Substitutions in a minibinder against a dioxygenase LigA subunit domain protein

The target is an extradiol ring-cleavage dioxygenase LigAB LigA subunit domain-containing protein from Gammaproteobacteria.

Target sequence: MSTLSQFINDLATNLKLQQDFLDDPAATMQSYGLQSHEIDAVLAGDKVKVEQLTGHAVLPVTFIFPAK

Starting binder sequence: HNHLINFKAVIEKIRSEREVRRFIRNVYEEAKRVFKGNARKVRAFMLLLAVFMEEHFRGVGNEKLVREVERVAREIERELQ

Computed backbone of the complex, before any changes:
Amino acid sequence: MSTLSQFINDLATNLKLQQDFLDDPAATMQSYGLQSHEIDAVLAGDKVKVEQLTGHAVLPVTFIFPAK
Amino acid sequence: HNHLINFKAVIEKIRSEREVRRFIRNVYEEAKRVFKGNARKVRAFMLLLAVFMEEHFRGVGNEKLVREVERVAREIERELQ
């Protein structure tokens, strides 16, 4: 799971993180450890880029086959 | 008691397009109030909420609700332009 995916998941359950994000999104994302290009994509409203950057851990097809 | 604190718990109980729309719209109104209408910050927050909800509904196999999240998110982006 990418750092951006972790941030998005934490944002959904963490009041402090939510409030910090609403107060200063860039600073919050930077303090969490997101890279500049990830922060730029979020602040630009570029949903396609954000979805690409998350690499979503939504049940990938490889879970259907036995993993090594 | 605070709806915004526990997005995951609320989202896990959503079963219909109407509930998706109502939840996203409620969060949007609260975010506008907190940010005093700062469109860039509201847009960023609502984008991340939409990504989370799409991932959730896609993960449980409910593509109808994925599409509704996408639809409402596009509406909000147009409103914030």
């Amino acid at each position: 799971m990418s750092t951006l995916s972790q941030f998005i998941n934490d944002l959904a359950t963490n009041l402090k993180l939510q409030q910090d994000f609403l107060d200063d999104p860039a600073a919050t994302m930077q303090s969490y450890g997101l890279q500049s290009h990830e922060i730029d994509a979020v602040l630009a409203g570029d949903k396609v880029k954000v979805e690409q950057l998350t690499g979503h851990a939504v049940l990938p097809v490889t879970f259907i086959f036995p993993a090594k | 008691h605070n709806h915004l604190i526990n997005f995951k718990a609320v989202i896990e109980k959503i079963r219909s397009e109407r509930e998706v729309r109502r939840f996203i719209r409620n969060v949007y109104e609260e975010a506008k109030r907190v940010f005093k209408g700062n469109a860039r910050k509201v847009r960023a927050f609502m984008l991340l909420l939409a990504v989370f909800m799409e991932e959730h509904f896609r993960g449980v196999g409910n593509e109808k609700l994925v599409r509704e999240v996408e639809r409402v998110a596009r509406e909000i982006e147009r409103e914030l332009q």

All structures and binding outcomes here are computed predictions, with no experimental measurements behind them.

1. I to F at position 5 and L to M at position 48 give a predicted regression from the starting design, which is kept. The binder's loop residue 5 still lies against target L15 and adds a backbone hydrogen bond to target Q18. In helix 3, M48 keeps target F7, I8, L11 and V42 but loses F21. Flexible methionine may fill this hydrophobic patch less well, though either substitution could be responsible.

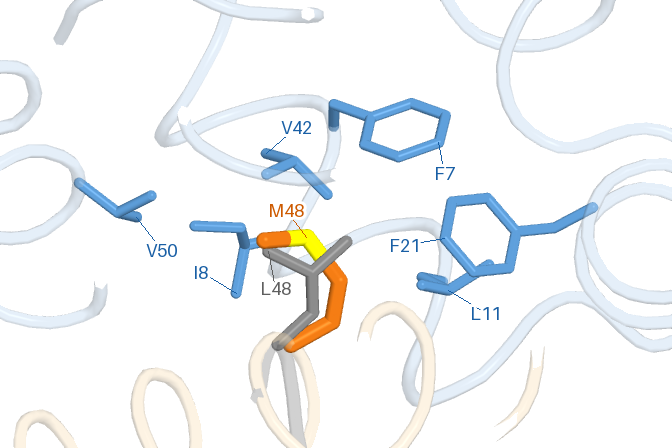
L to M at position 48, with the old side chain gray, the new one orange, and target F7, I8, L11, F21, V42 and V50 blue. Each close-up shows one of several predicted models, with close polar atoms joined by dashes; a bond that most other predictions lack is treated as absent in the text.

2. The binder is altered by V to I at position 51 and F to V at position 52. Its predicted grip loosens greatly, and both are dropped. In helix 3, residue 51 shifts from target I8 and K47 to V50 and E51. Where F52 covers target I8, N9 and A12, valine reaches only A12, and binder L47 and L48 also lose contacts. Uncovering target I8 is a plausible cost, but the substitutions cannot be judged separately.

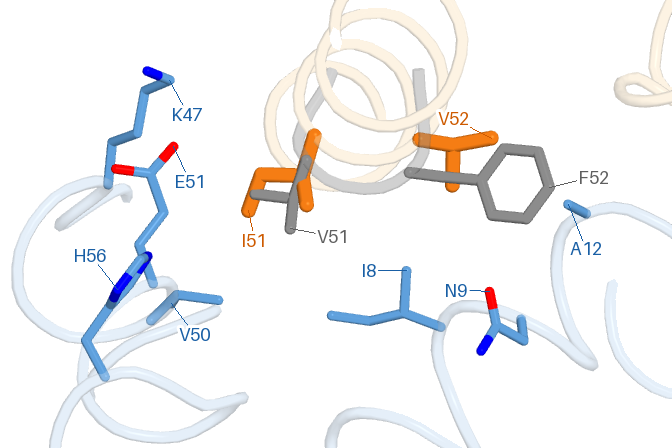
V to I at position 51 and F to V at position 52, with target I8, N9, A12, K47, V50 and E51.

3. I to G at position 5 is predicted to make a better binder and is carried forward. The loop gives up its side-chain contact with target L15, and the backbone hydrogen bond to target Q18 passes from binder L4 to G5. Glycine allows backbone angles that strain other residues, which may let the loop settle more comfortably.

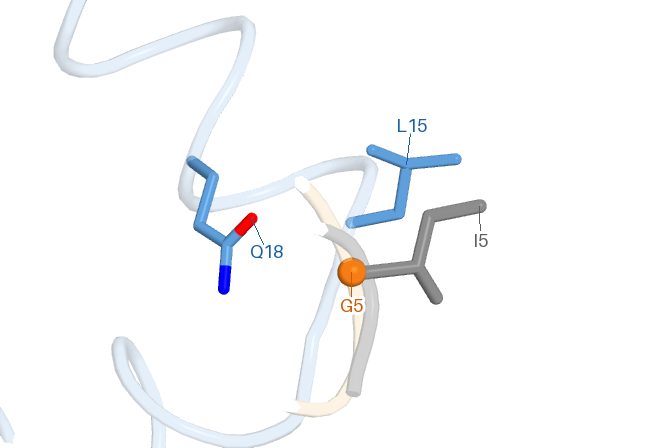
I to G at position 5, with target L15 and Q18.

4. V to Y at position 34, compared with the best design so far, produces about equivalent predicted binding. Valine in helix 2 rests on target L22, whereas tyrosine only grazes target Q19. The larger ring brings no evident benefit, and V34 stays.

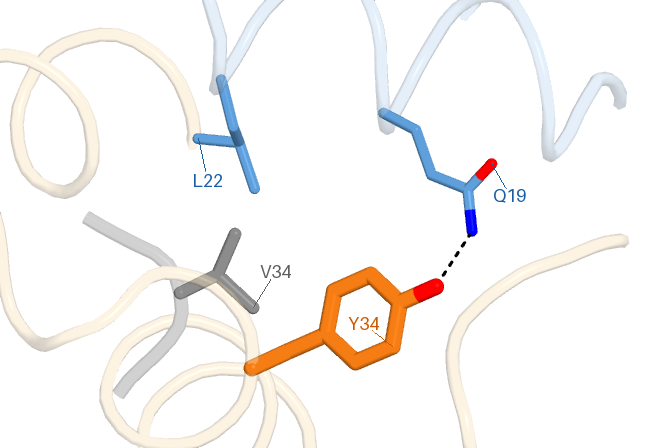
V to Y at position 34, with target Q19 and L22.

5. G to N at position 5 is a predicted regression, so G5 stays. Asparagine lacks the backbone hydrogen bond to target Q18 and merely brushes A12, L15 and Q18. Binder F7, K41 and A44 also lose contacts. This fits the idea that the loop benefits more from backbone freedom than from a side chain.

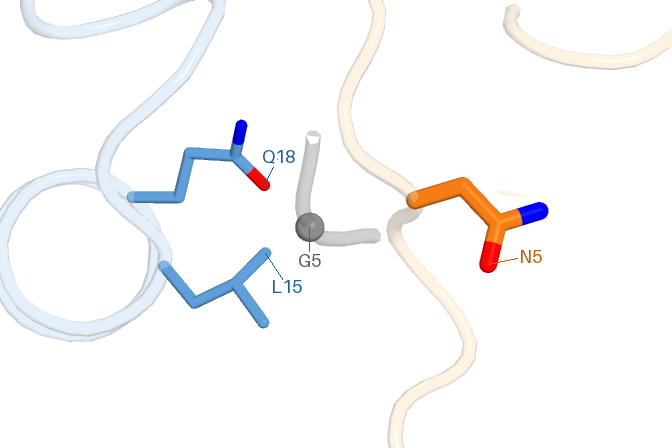
G to N at position 5, with target L15 and Q18.

6. The binder is altered by R to Q at position 58, and its modelled grip stays much as it was. Arginine in helix 3 skims target H56, and glutamine skims target V58. With so little contact, the charge seems unimportant. R58 is retained.

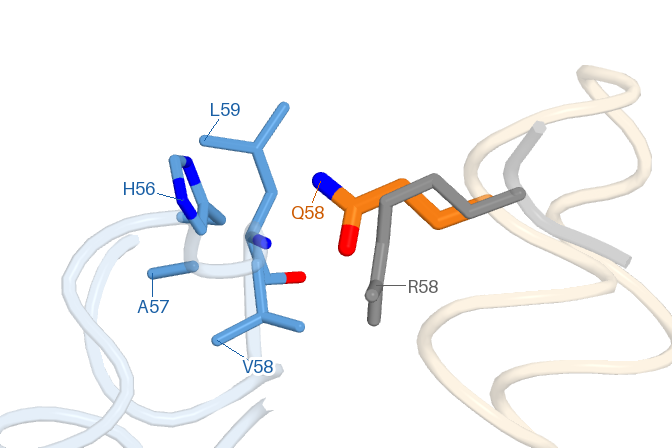
R to Q at position 58, with target H56, A57, V58 and L59.

7. F to M at position 45 is expected to make a worse binder and is discarded. Both side chains reach from helix 3 to target Q18, F21 and L22, although binder A44 loses target V42 after the change. A rigid aromatic ring may fit this surface more closely than a flexible chain with the same neighbours.

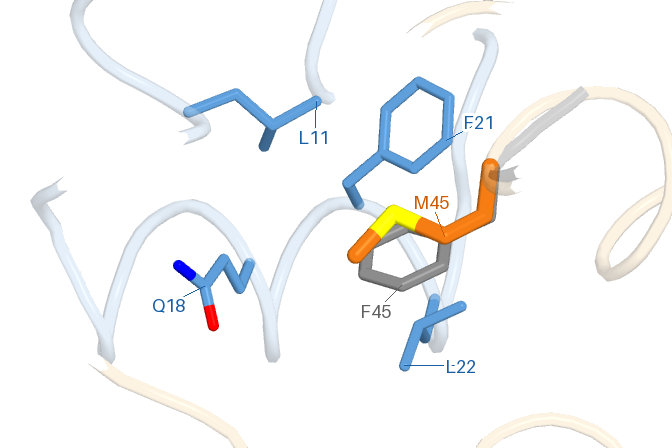
F to M at position 45, with target L11, Q18, F21 and L22.

8. F to Y at position 7 of the binder produces predicted binding on a par with the best design so far. This helix 1 residue keeps its backbone hydrogen bond with target A12 but no longer packs against A12 and Q18. That packing may be dispensable here. Phenylalanine stays.

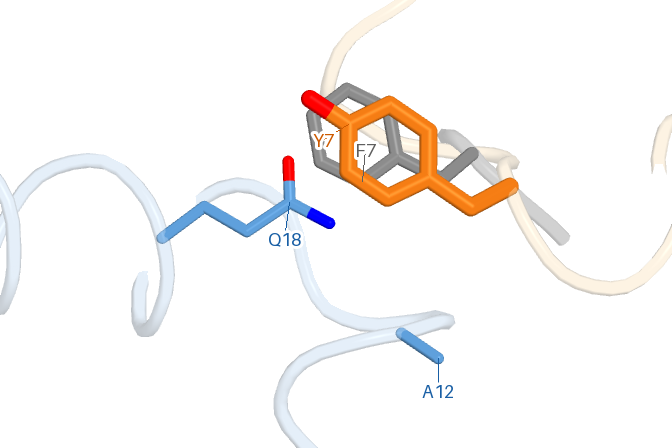
F to Y at position 7, with target A12 and Q18.

9. R to K at position 40 brings no appreciable predicted change and is not adopted. Lysine in helix 3 lies against target L43, which arginine hardly reaches. The positive charge is conserved, and the added contact appears to be worth little.

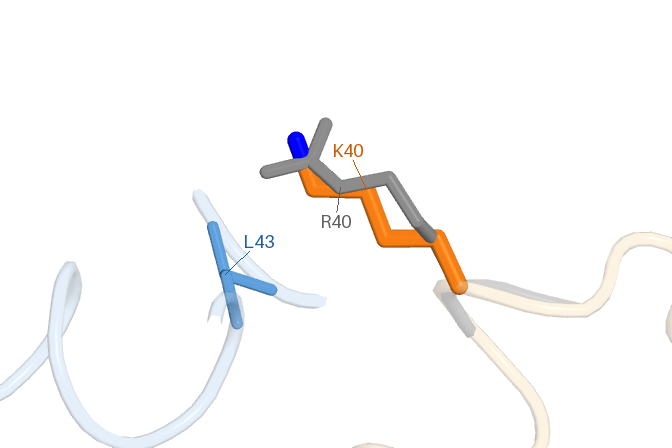
R to K at position 40, with target L43.

10. The binder is altered by F to I at position 35 and E to I at position 54. Its predicted grip tightens, and both are carried forward. In helix 2, I35 keeps the contact with target L22, and binder A31 now joins it. In helix 3, I54 gives up a salt bridge to target K47 but also removes a negative charge near target E51. Closer packing or reduced repulsion could help, and this step alone cannot distinguish them.

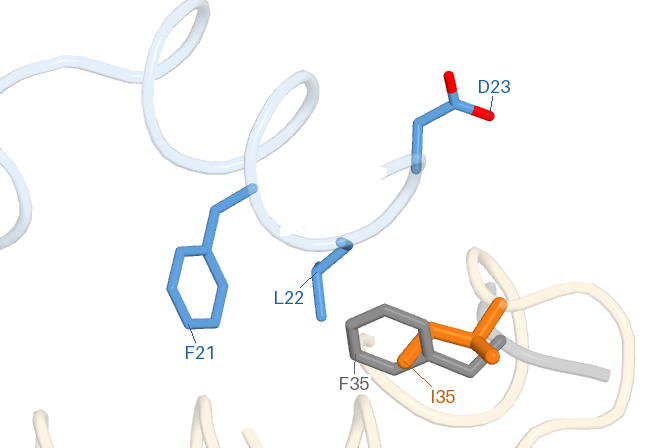
F to I at position 35, with target F21, L22 and D23.

11. E to R at position 70 is computed to be roughly neutral, so E70 stays. Glutamate in helix 4 only grazes target K47. Arginine forms a salt bridge with target E51, while binder E77 pairs with target K47. Such pairs often barely repay the cost of displacing water, which may be the case here.

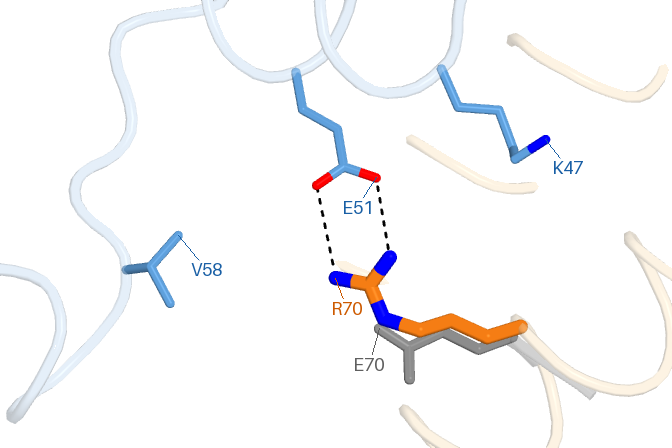
E to R at position 70, with target K47, E51 and V58.

12. F to L at position 7, set against the best design so far, produces much the same predicted binding. Leucine preserves the backbone hydrogen bond with target A12 and the packing against A12 and Q18, suggesting that an aromatic ring is optional. Binder F7 is retained.

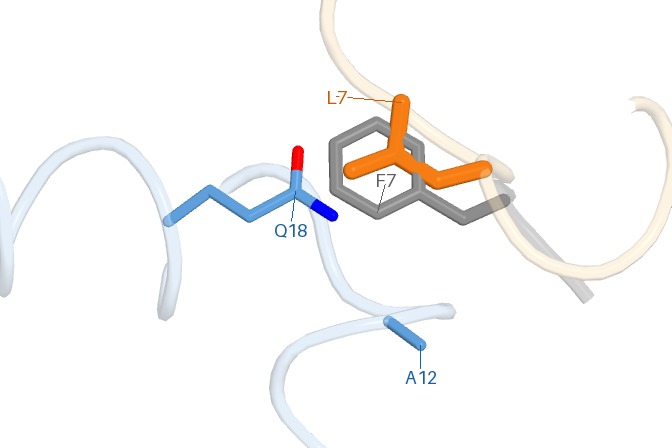
F to L at position 7, with target A12 and Q18.

13. V in place of F at position 7 is a predicted regression and is dropped. Valine keeps its hydrogen bond and packing with target A12 but loses Q18, and binder A31 leaves target L22. Tyrosine also loses Q18 without penalty, so that contact alone is no explanation. Valine's short, beta-branched side chain may suit helix 1 less well.

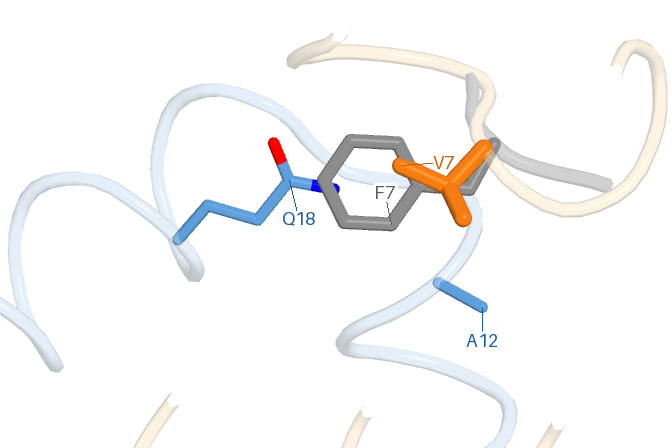
F to V at position 7, with target A12 and Q18.

14. The binder is altered by I to E at position 54. Its predicted grip is essentially unchanged, and I54 stays. The salt bridge to target K47 returns along with the like charge near target E51, and the two may cancel. Since this reverses half of step 10 at no clear cost, that gain probably comes from position 35.

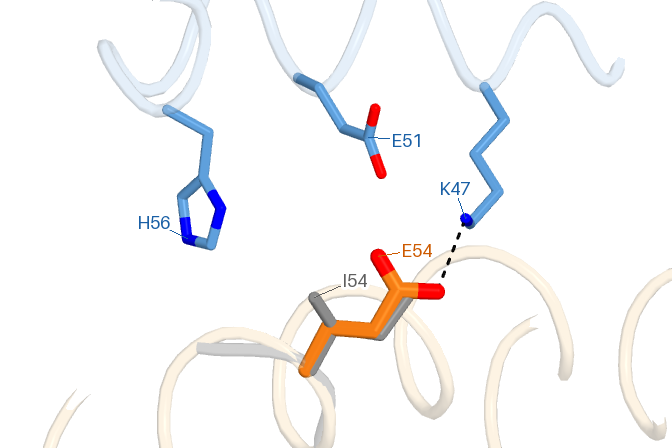
I to E at position 54, with target K47, E51 and H56.

15. I to A at position 35 is predicted to make a better binder and is carried forward. Both residues touch target L22, so the contacts do not explain the gain. The trend from F through I to A suggests that a smaller side chain lets helix 2 sit more easily against the target. Alanine's preference for helices may also help.

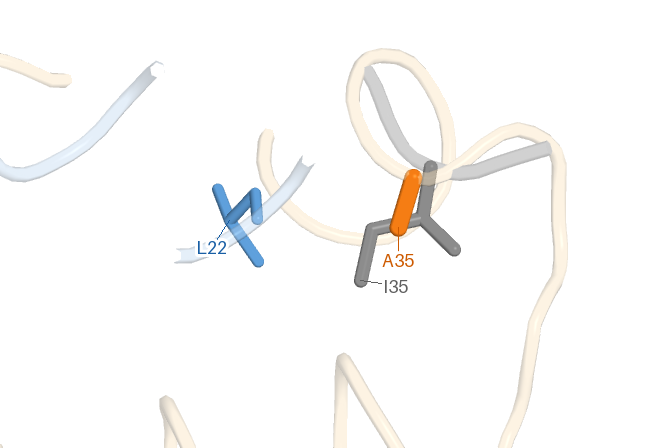
I to A at position 35, with target L22.

16. R to E at position 58 produces modelled binding about equal to that of the best design so far. Arginine has no lasting target contact in this design, and glutamate only brushes target H56. Even reversing the charge seems to matter little, and R58 stays.

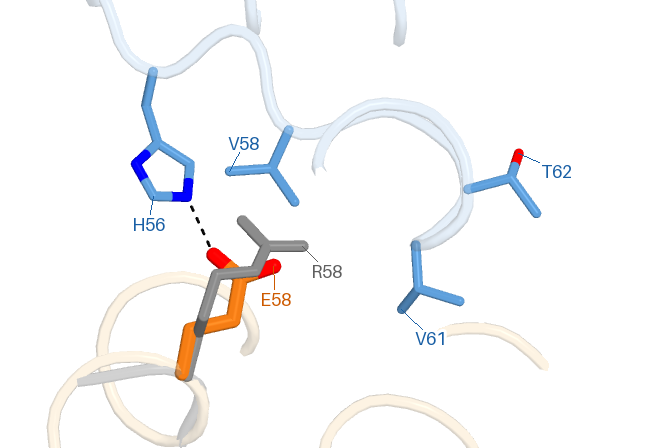
R to E at position 58, with target H56, V58, V61 and T62.

17. F to P at position 45 and E to H at position 63 give a large predicted regression, and neither is kept. P45 retains target F21 and L22 but loses L11 and Q18, while binder A35, K41 and R43 also lose contacts. Residue 63, in helix 4, has no stable target contact in either form. Proline lacks a backbone amide hydrogen and could distort helix 3, making it the likelier cause, though it is not tested alone.

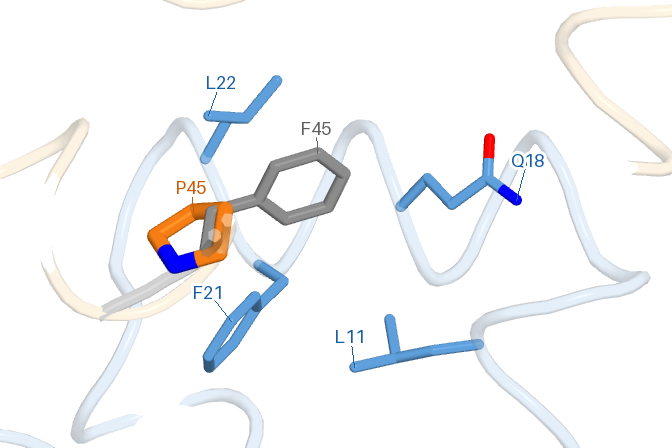
F to P at position 45, with target L11, Q18, F21 and L22.

18. The binder is altered by R to Q at position 74, and its predicted grip remains about the same. Neither side chain on helix 4 makes a persistent contact with the target, which probably explains the indifference. R74 stays.

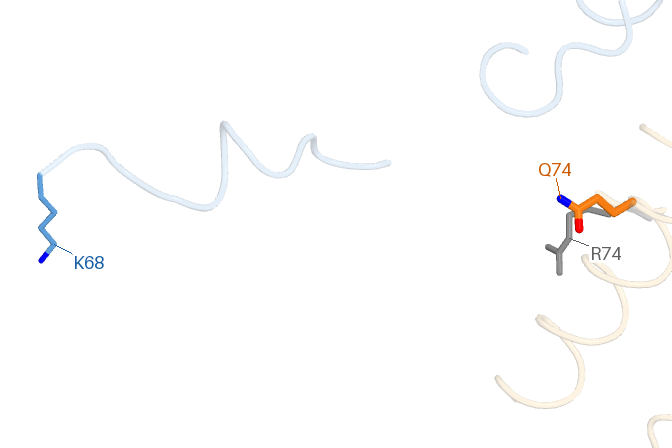
R to Q at position 74, with target K68.

The best design overall comes from step 15 and is predicted to bind far better than the start, with a confidently modelled interface. It carries I to G at position 5, F to A at position 35 and E to I at position 54.

Final binder sequence: HNHLGNFKAVIEKIRSEREVRRFIRNVYEEAKRVAKGNARKVRAFMLLLAVFMIEHFRGVGNEKLVREVERVAREIERELQ

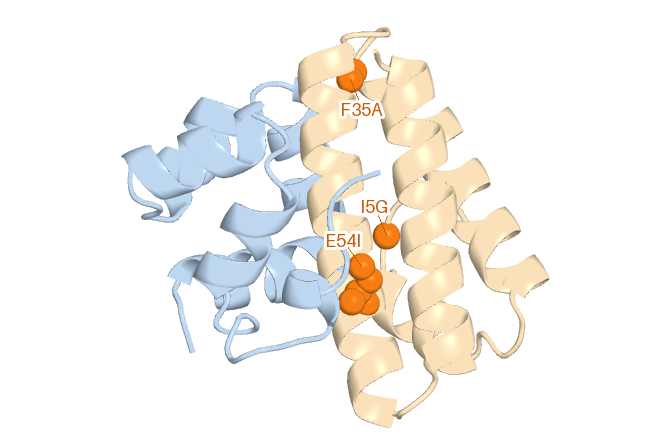
The whole final complex, with the target pale blue, the binder pale orange and the side chains that differ from the start as orange spheres.

For this target, the predictions favor a binder whose helix 3 presents large hydrophobic side chains. Binder F45 covers target L11, Q18, F21 and L22; binder L48 sits among target F7, I8, L11, F21 and V42; and binder F52 covers target I8, N9 and A12. Every variant that alters one of these fares worse, although only position 45 is changed alone. Binder A44 and L47 extend the packing, while binder K41 and R43 form hydrogen bonds to the target backbone at D23 and L43.

Beside this core, the predictions favor small residues: glycine at binder position 5, next to target Q18, and alanine at position 35, against target L22. Binder position 7 bonds to target A12 through its backbone and accepts F, Y or L. The substitutions tried at binder positions 40, 54, 58, 70 and 74 make little predicted difference, even when they add salt bridges. The choices to avoid are asparagine at position 5, valine at 7, bulk at 35, methionine at 45 and, probably, proline or reduced hydrophobic coverage in the core of helix 3.